# Refining a minibinder against an AsnC family transcriptional regulator

The target is an AsnC family transcriptional regulator from Chloroflexota.

Target sequence: MLKEILKILESDARTTPRQIATMTGSTVEEVNRLISEAEKGRIILKYKTAVNWDSVEDEQVWALIEVKVKPEPEAGFDSIAGRIAQYEQVRSLYLASGTYDLLLVVMGKTERVVADFVAQNLAHIEGVQGTVTHFVLKRYKEDGEILEGVEGVKRQQVVL

Starting binder sequence: DEDEEEREEFKELYDELMDEAFEFFEERGRAHEAAREFQSIADMRTPEEVKEAKEEFEEYKEEFDEELEEEQ

In silico complex, binder last:
Amino acid sequence: MLKEILKILESDARTTPRQIATMTGSTVEEVNRLISEAEKGRIILKYKTAVNWDSVEDEQVWALIEVKVKPEPEAGFDSIAGRIAQYEQVRSLYLASGTYDLLLVVMGKTERVVADFVAQNLAHIEGVQGTVTHFVLKRYKEDGEILEGVEGVKRQQVVL
Amino acid sequence: DEDEEEREEFKELYDELMDEAFEFFEERGRAHEAAREFQSIADMRTPEEVKEAKEEFEEYKEEFDEELEEEQ
């Protein structure tokens, strides 16, 4: 039941408890209880709106940053990840398999602001050994939503 | 203590290079290209790396202007 409610809300957070109850074959009271419990237990972290900021000409700069770290003897990667997570510029932070250890998604007003964060803040965090910064030139899809039509790229017909 | 002095030198050199690079591209209407061309500046760690990059950037500026003239 809870997982079904969460999927409905993740798809459209404006879905009302009455609508959810109808969709799941439950009562409004049960739906409200489960949602409230999920909020209190931090299963539901927040409600937010997905916004196509490019369409409203918001000049934000995004970067994907590969970070190589020296894990701590007892805390491993968690201690350094915790220190990095404190920076508001860091919008996502992942421990990744492969050639680097952490992957950051960072946002700032300008490319200079992002570069300054990397060179002056991130680089000085204990345990950070190196970074590879990739500025995002265009976002085509975010959180499952297509943000921009692909101008200059024609849609290919599927020939089966 | 020496680490603090090195960090201050790095910051001074880094700020100078970044200002010069963004001014260069902004004057030419190409501010986005600064980010693409010098993303490695963001990943630099030492004053020596910045000094090498400043030398490379001077050479790059000449090549960039030559290419721009050819496009026009």
């Amino acid at each position: 039941m809870l997982k079904e409610i969460l999927k409905i809300l993740e798809s459209d957070a404006r879905t009302t408890p009455r609508q959810i109850a109808t969709m799941t074959g439950s009562t409004v009271e049960e739906v409200n209880r489960l949602i409230s419990e999920a909020e209190k237990g931090r299963i539901i972290l927040k409600y937010k709106t997905a916004v196509n900021w490019d369409s409203v000409e918001d000049e934000q700069v995004w970067a994907l940053i590969e970070v190589k770290v020296k894990p701590e003897p007892e805390a491993g990667f968690d201690s350094i990840a915790g220190r990095i997570a404190q920076y508001e510029q860091v919008r996502s932070l992942y421990l990744a398999s492969g050639t680097y250890d952490l992957l950051l998604v960072v946002m700032g007003k300008t490319e200079r602001v992002v570069a300054d964060f990397v060179a002056q803040n991130l680089a000085h965090i204990e345990g950070v050994q190196g970074t590879v910064t990739h500025f995002v030139l265009k976002r085509y899809k975010e959180d499952g939503e297509i943000l921009e039509g692909v101008e200059g790229v024609k849609r290919q017909q599927v020939v089966l | 203590d020496e680490d603090e002095e090195e960090r201050e030198e790095f910051k001074e050199l880094y700020d100078e290079l970044m200002d010069e690079a963004f001014e260069f591209f902004e004057e030419r209407g190409r501010a986005h290209e600064a980010a693409r061309e010098f993303q490695s500046i963001a990943d630099m760690r030492t004053p020596e790396e910045v000094k090498e990059a400043k030398e490379e950037f001077e050479e790059y500026k000449e090549e960039f202007d030559e290419e721009l003239e050819e496009e026009q």

All structures and binding effects described here come from computation, not experiment.

## The margins of the interface

Candidate 1, F38Y + R45M, is predicted to bind better than the starting design. In binder helix 2, Phe38 has no consistent contact with the target, whereas Tyr38 lies against target Glu111 and Phe135. Nearby, binder Ala35 loses its contact with that phenylalanine. In the loop after helix 2, Arg45 rests on target Ala123 and hydrogen bonds to its backbone. Met45 gives up the bond but keeps the packing and extends it to target Gln129.

Added packing plausibly outweighs the lost hydrogen bond, although neither substitution can be credited alone. Both are carried forward, and this design becomes the incumbent, the best so far and the basis for the next candidate.

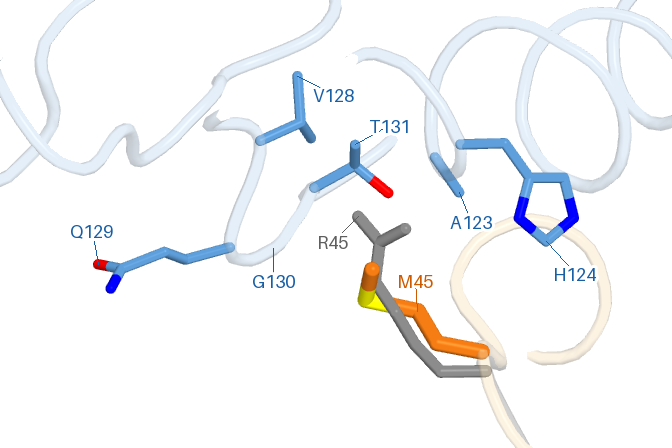
R45M near target Ala123 and Gln129, with the old side chain in gray, the new one in orange and target residues in blue. Only one of the repeated predictions is pictured each time, with dashes for its possible hydrogen bonds; the description keeps to bonds found in a majority of the models.

With candidate 2, E23A + E33T, the modelled interface deteriorates. Neither binder glutamate has a steady partner on the target. Ala23 in helix 1 has none either, while Thr33 in helix 2 only grazes target Leu160, and binder Met45 gains a contact with target Val128. These contacts do not explain the decline. The incumbent stays.

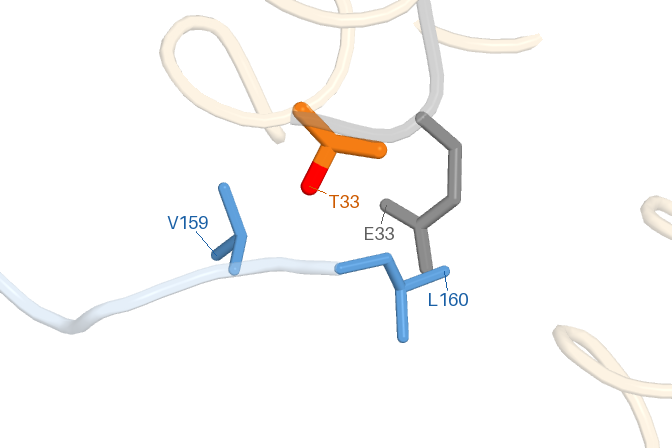
E33T beside target Val159 and Leu160.

## Helix 1 and the target's helical surface

Candidate 3, R7N + M18E, is predicted to destabilize the complex greatly. In the incumbent, these helix 1 positions lay long side chains against the target, Arg7 on target His124 and Met18 on target Arg112. The candidate cannot be placed reliably on the target, so its new contacts are unknown. Asparagine may be too short to reach the histidine. Glutamate could in principle pair with the target arginine, but it sacrifices nonpolar surface, and binder Asp15 and Asp19 already form salt bridges there. Both substitutions are dropped.

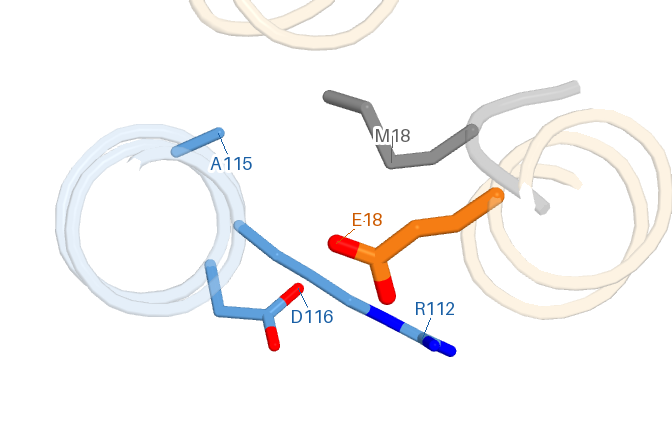
M18E with target Arg112, Ala115 and Asp116.

For candidate 4, F10I + M44Q, predicted binding is far worse than the incumbent's. Phe10 in binder helix 1 covers target Ala119, which Met44 in the binder loop also brushes. No dependable bound structure emerges after the change. An alanine methyl group suits nonpolar neighbours, so a smaller, branched isoleucine and a polar glutamine may shelter it less well. The pair is discarded.

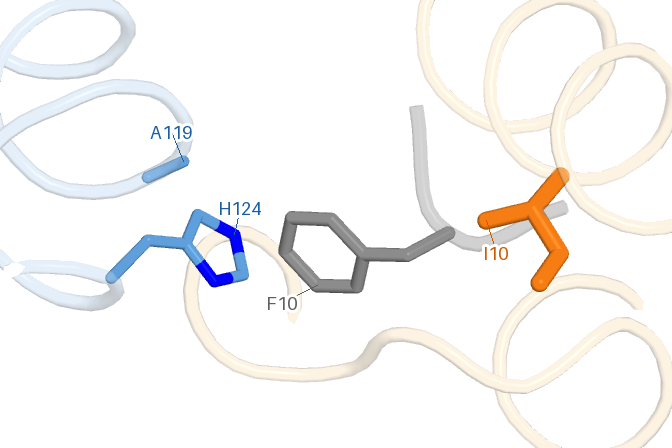
F10I near target Ala119 and His124.

## Helix 2 and the target's strand

Candidate 5 introduces R7E + D43H, and the modelled interface deteriorates sharply. Asp43, at the end of binder helix 2, fits against target Thr131, Val132 and Thr133. It hydrogen bonds to both threonines and to the backbone of Thr133. The candidate's binding position is uncertain, but a bulkier histidine ring seems unlikely to reproduce the bonds of a compact carboxylate. Reversing the charge at binder position 7, beside target His124, may also contribute. The incumbent is retained.

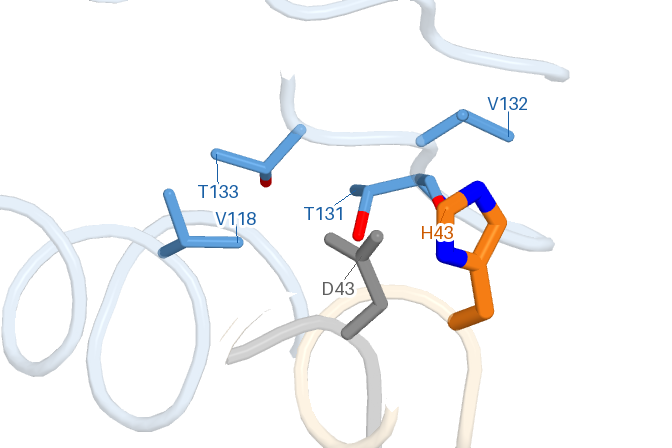
D43H, overlaid on the earlier design's pose, with target Val118, Thr131, Val132 and Thr133.

Candidate 6, Q39T + A42L, is predicted to bind much worse. In helix 2 of the incumbent, Gln39 lies across target Thr133 and Phe135, while Ala42 nestles against target Ala115 and Val118. The prediction leaves the new side chains without trustworthy contacts. Leucine matches the nonpolar character of this patch, but it may not fit where a methyl group already touches the target. Threonine also favors helices less than glutamine does. Neither is kept.

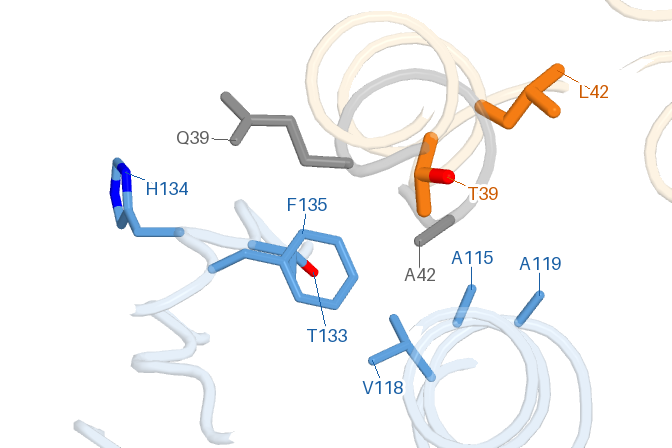
Q39T + A42L among target Ala115, Val118, Thr133 and Phe135.

In candidate 7, Q39A + F57Y is predicted to destabilize the complex severely. Alanine shortens the binder side chain that meets target Thr133 and Phe135. Phe57, in binder helix 3, has no regular target contact, so an added hydroxyl there might act through the binder's own fold. Without a well-defined model of the complex, the contacts cannot say which substitution is responsible. The incumbent stands.

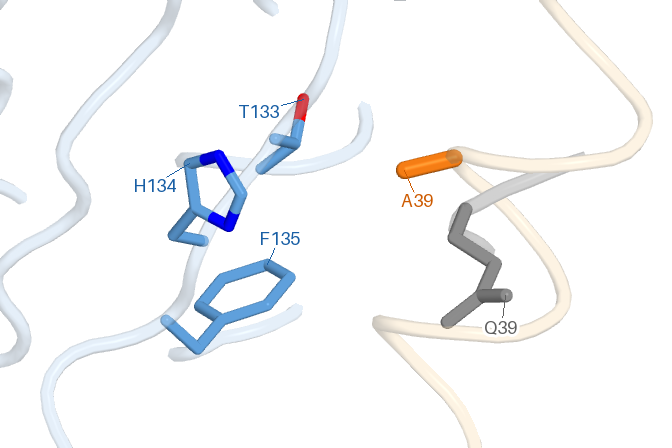
Q39A beside target Thr133, His134 and Phe135.

Candidate 8, D43Q + M45H, is predicted to bind far worse and is set aside. It alters both the hydrogen bonding of binder Asp43 to the target strand and the packing of binder Met45 on target Ala123 and Gln129, and no convincing arrangement replaces them. Glutamine can form hydrogen bonds, but it is longer than aspartate and uncharged, so it may miss the same partners. Histidine may adapt to the surface less readily than flexible methionine.

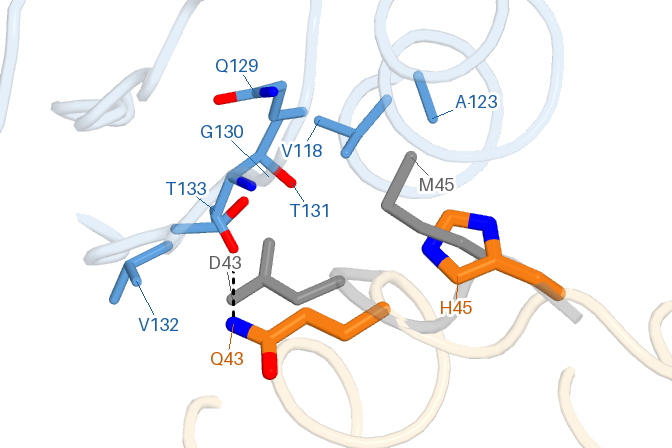
D43Q + M45H with target Ala123, Gln129, Thr131 and Thr133.

Candidate 9 carries R7N + A42M, which brings a large deterioration in the modelled interface. The incumbent contacts at stake are those of Arg7 with target His124 and of Ala42 with target Ala115 and Val118. What takes their place is unresolved. Methionine, like leucine, may crowd binder position 42, but R7N has also appeared in an unfavorable pair, so the cause remains ambiguous. Neither substitution goes forward.

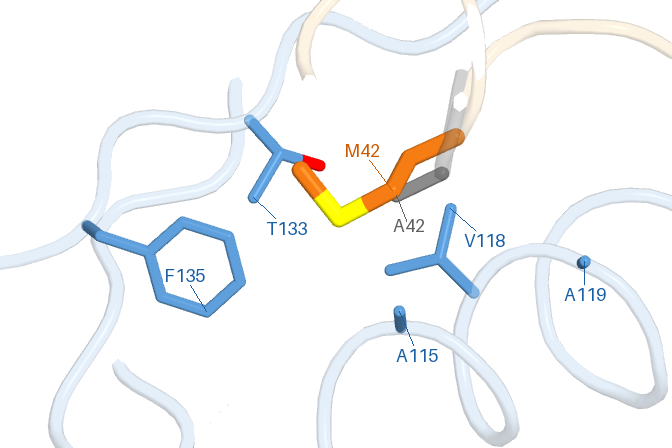
A42M near target Ala115, Val118 and Ala119.

A42P + D43N, candidate 10, is predicted to destabilize the complex strongly, leaving the incumbent unchanged. The binder no longer has a reliable placement against target Val118 and the adjoining strand. Proline lacks a backbone amide hydrogen and could distort the end of helix 2. Asparagine keeps roughly the shape of aspartate but loses the charge and exchanges a hydrogen bond acceptor for a donor. Either change could disturb bonding to target Thr131 and Thr133.

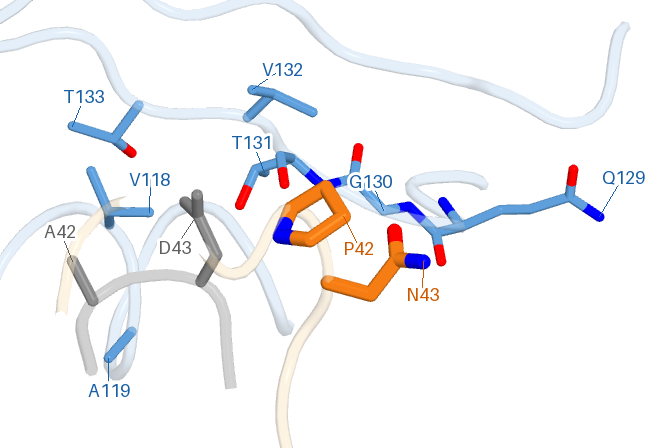
A42P + D43N, superimposed on the earlier design's pose, with target Val118, Ala119, Thr131 and Thr133.

Candidate 11, Q39R + M45V, is expected to bind much worse than the incumbent and is not adopted. Its modelled position is too uncertain for contacts to be read. Arginine brings bulk and charge to where binder Gln39 meets target Thr133 and Phe135, neither of which offers an opposite charge. Valine may be too short to span target Ala123 and Gln129 as binder Met45 does.

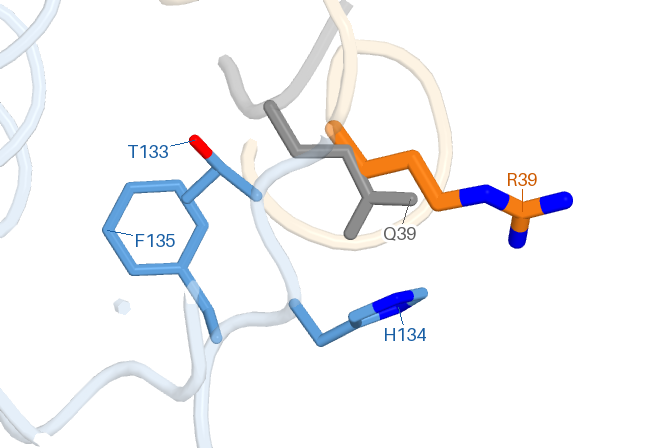
Q39R facing target Thr133, His134 and Phe135.

## Around target Glu111, Arg112 and Phe135

Candidate 12, F22V + Q39A, is predicted to bind far better. Phe22 in binder helix 1 makes no lasting target contact, but the smaller Val22 sits against target Arg112. Binder Ala39 still touches target Thr133 and Phe135, as the glutamine does in the incumbent, and binder Ala35 regains its contact with Phe135 on the target. The smaller side chains may let both helices settle more closely. This candidate becomes the incumbent.

Q39A also appears in candidate 7, on the same background and with the opposite outcome. The accompanying substitution therefore matters greatly, and a poor result for a pair need not condemn both members. The effect of Q39A alone remains unknown.

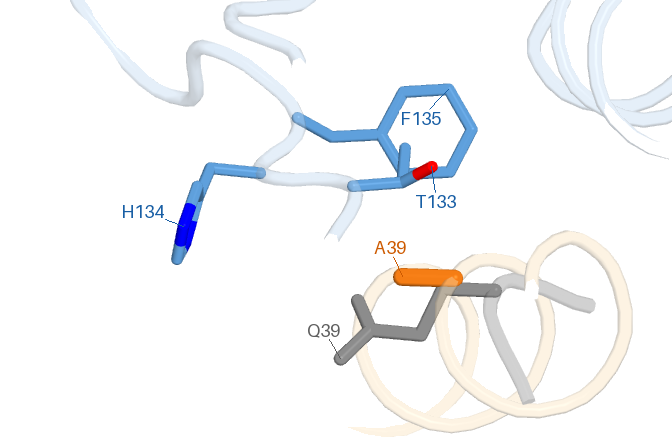
Q39A alongside target Thr133, His134 and Phe135.

With A31R + A53K in candidate 13, the modelled interface improves. Ala31 in binder helix 2 touches target Leu160, whereas Arg31 forms salt bridges with target Glu59 and Glu111. Arginine's long reach and broad, positively charged tip suit neighbouring carboxylates. Position 53 in binder helix 3 has no steady target contact before or after, so the salt bridges are the likelier explanation, though the substitutions are not tested separately. Both enter the new incumbent.

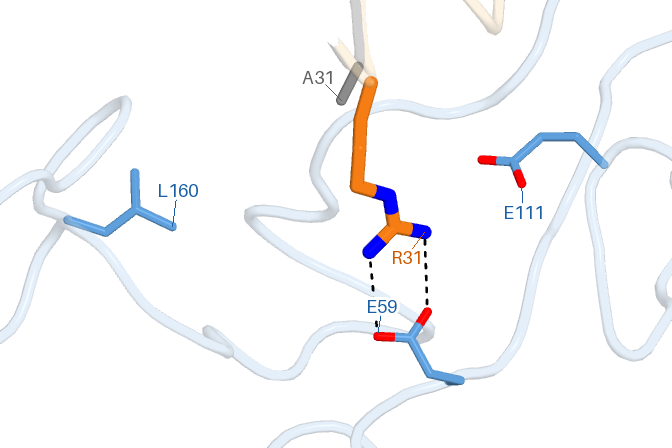
A31R with target Glu59, Glu111 and Leu160.

## The polar contacts of helices 1 and 2

Candidate 14, Y14H + D43V, is predicted to destabilize the complex greatly. Tyr14 in binder helix 1 lies against target Asp116, Ala119 and Gln120. It hydrogen bonds to the backbone of target Ala115 and Asp116 and to the latter's side chain. The candidate yields no credible bound arrangement. Histidine probably falls short of the tyrosine's reach, and the valine side chain cannot hydrogen bond to the target strand as binder Asp43 does. The incumbent remains.

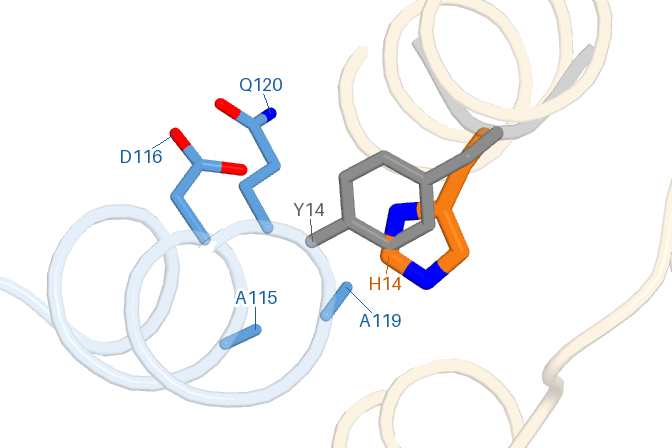
Y14H near target Ala115, Asp116, Ala119 and Gln120.

Candidate 15, Y14F + A39G, is predicted to bind worse. Binder Phe14 rests on target Ala115 and Ala119, but the tyrosine's hydrogen bonds are gone, as is the bond from binder Lys11 to target Gln120. Binder Gly39 only skims target Thr133 and Phe135. A new contact between binder Met18 and target Ala115 apparently does not compensate. The lost hydroxyl and the lost methyl group may both matter, and glycine may also loosen helix 2. Neither substitution is retained.

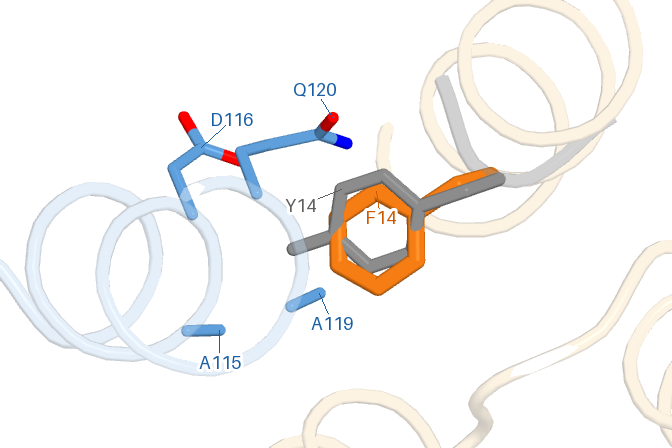
Y14F among target Ala115, Asp116, Ala119 and Gln120.

In candidate 16, M18L + D43S, the modelled interface deteriorates badly. Binder Leu18 preserves the packing on target Arg112, but binder Ser43 hydrogen bonds only to the backbone of target Thr131, in place of aspartate's broad hold on the strand. In helix 1, Tyr14 loses contact with target Gln120, and Asp15 loses both its hydrogen bond to that residue and its salt bridge with target Arg112. Serine seems too small a substitute, though either change could cause the losses along helix 1. The incumbent is kept.

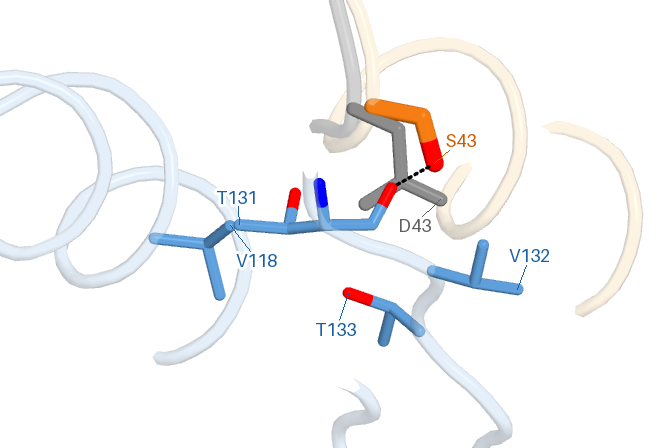
D43S beside target Val118, Thr131, Val132 and Thr133.

## The interface as a whole

The best design overall is candidate 13, which carries F22V + A31R + F38Y + Q39A + R45M + A53K. It is predicted to bind far better than the starting design, and its interface is modelled with confidence.

Final binder sequence: DEDEEEREEFKELYDELMDEAVEFFEERGRRHEAAREYASIADMMTPEEVKEKKEEFEEYKEEFDEELEEEQ

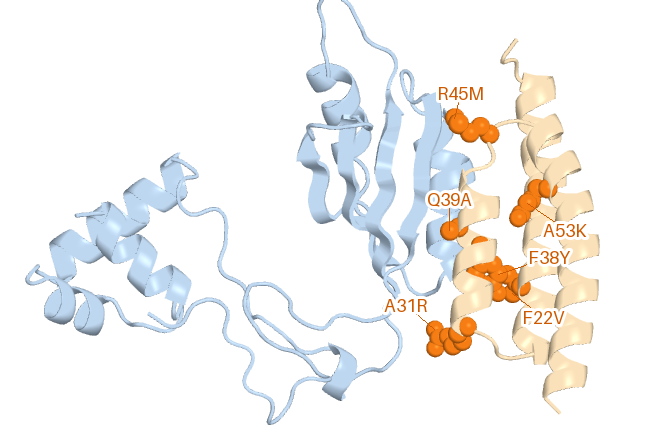
The whole final complex, with the target in pale blue, the binder in pale orange and side chains that differ from the start as orange spheres.

The predictions favor a binder with a polar anchor on each contacting helix: Tyr14 bonding to target Ala115 and Asp116, and Asp43 bonding to target Thr131 and Thr133. They also favor complementary charges, with binder Asp15 and Asp19 facing target Arg112, and binder Arg31 facing target Glu59 and Glu111.

Around these, the favored packing is largely nonpolar. Binder Phe10 covers target Ala119, binder Met18 and Val22 meet target Arg112, and binder Tyr38 lies on target Glu111 and Phe135. Long side chains at binder Arg7 and Met45 reach target His124 and Ala123, respectively. Where helix 2 approaches closely, alanines at binder positions 35 and 39 meet target Phe135, and another at 42 meets target Ala115 and Val118.

The predictions argue against replacing binder Asp43, removing the Tyr14 hydroxyl, putting a large residue or proline at position 42, or trimming position 39 to glycine. Candidates that alter binder Arg7, Phe10 or Met18 also fare poorly. Because every substitution is tested with a partner, these preferences are inferences, best supported where different replacements agree, as at position 43.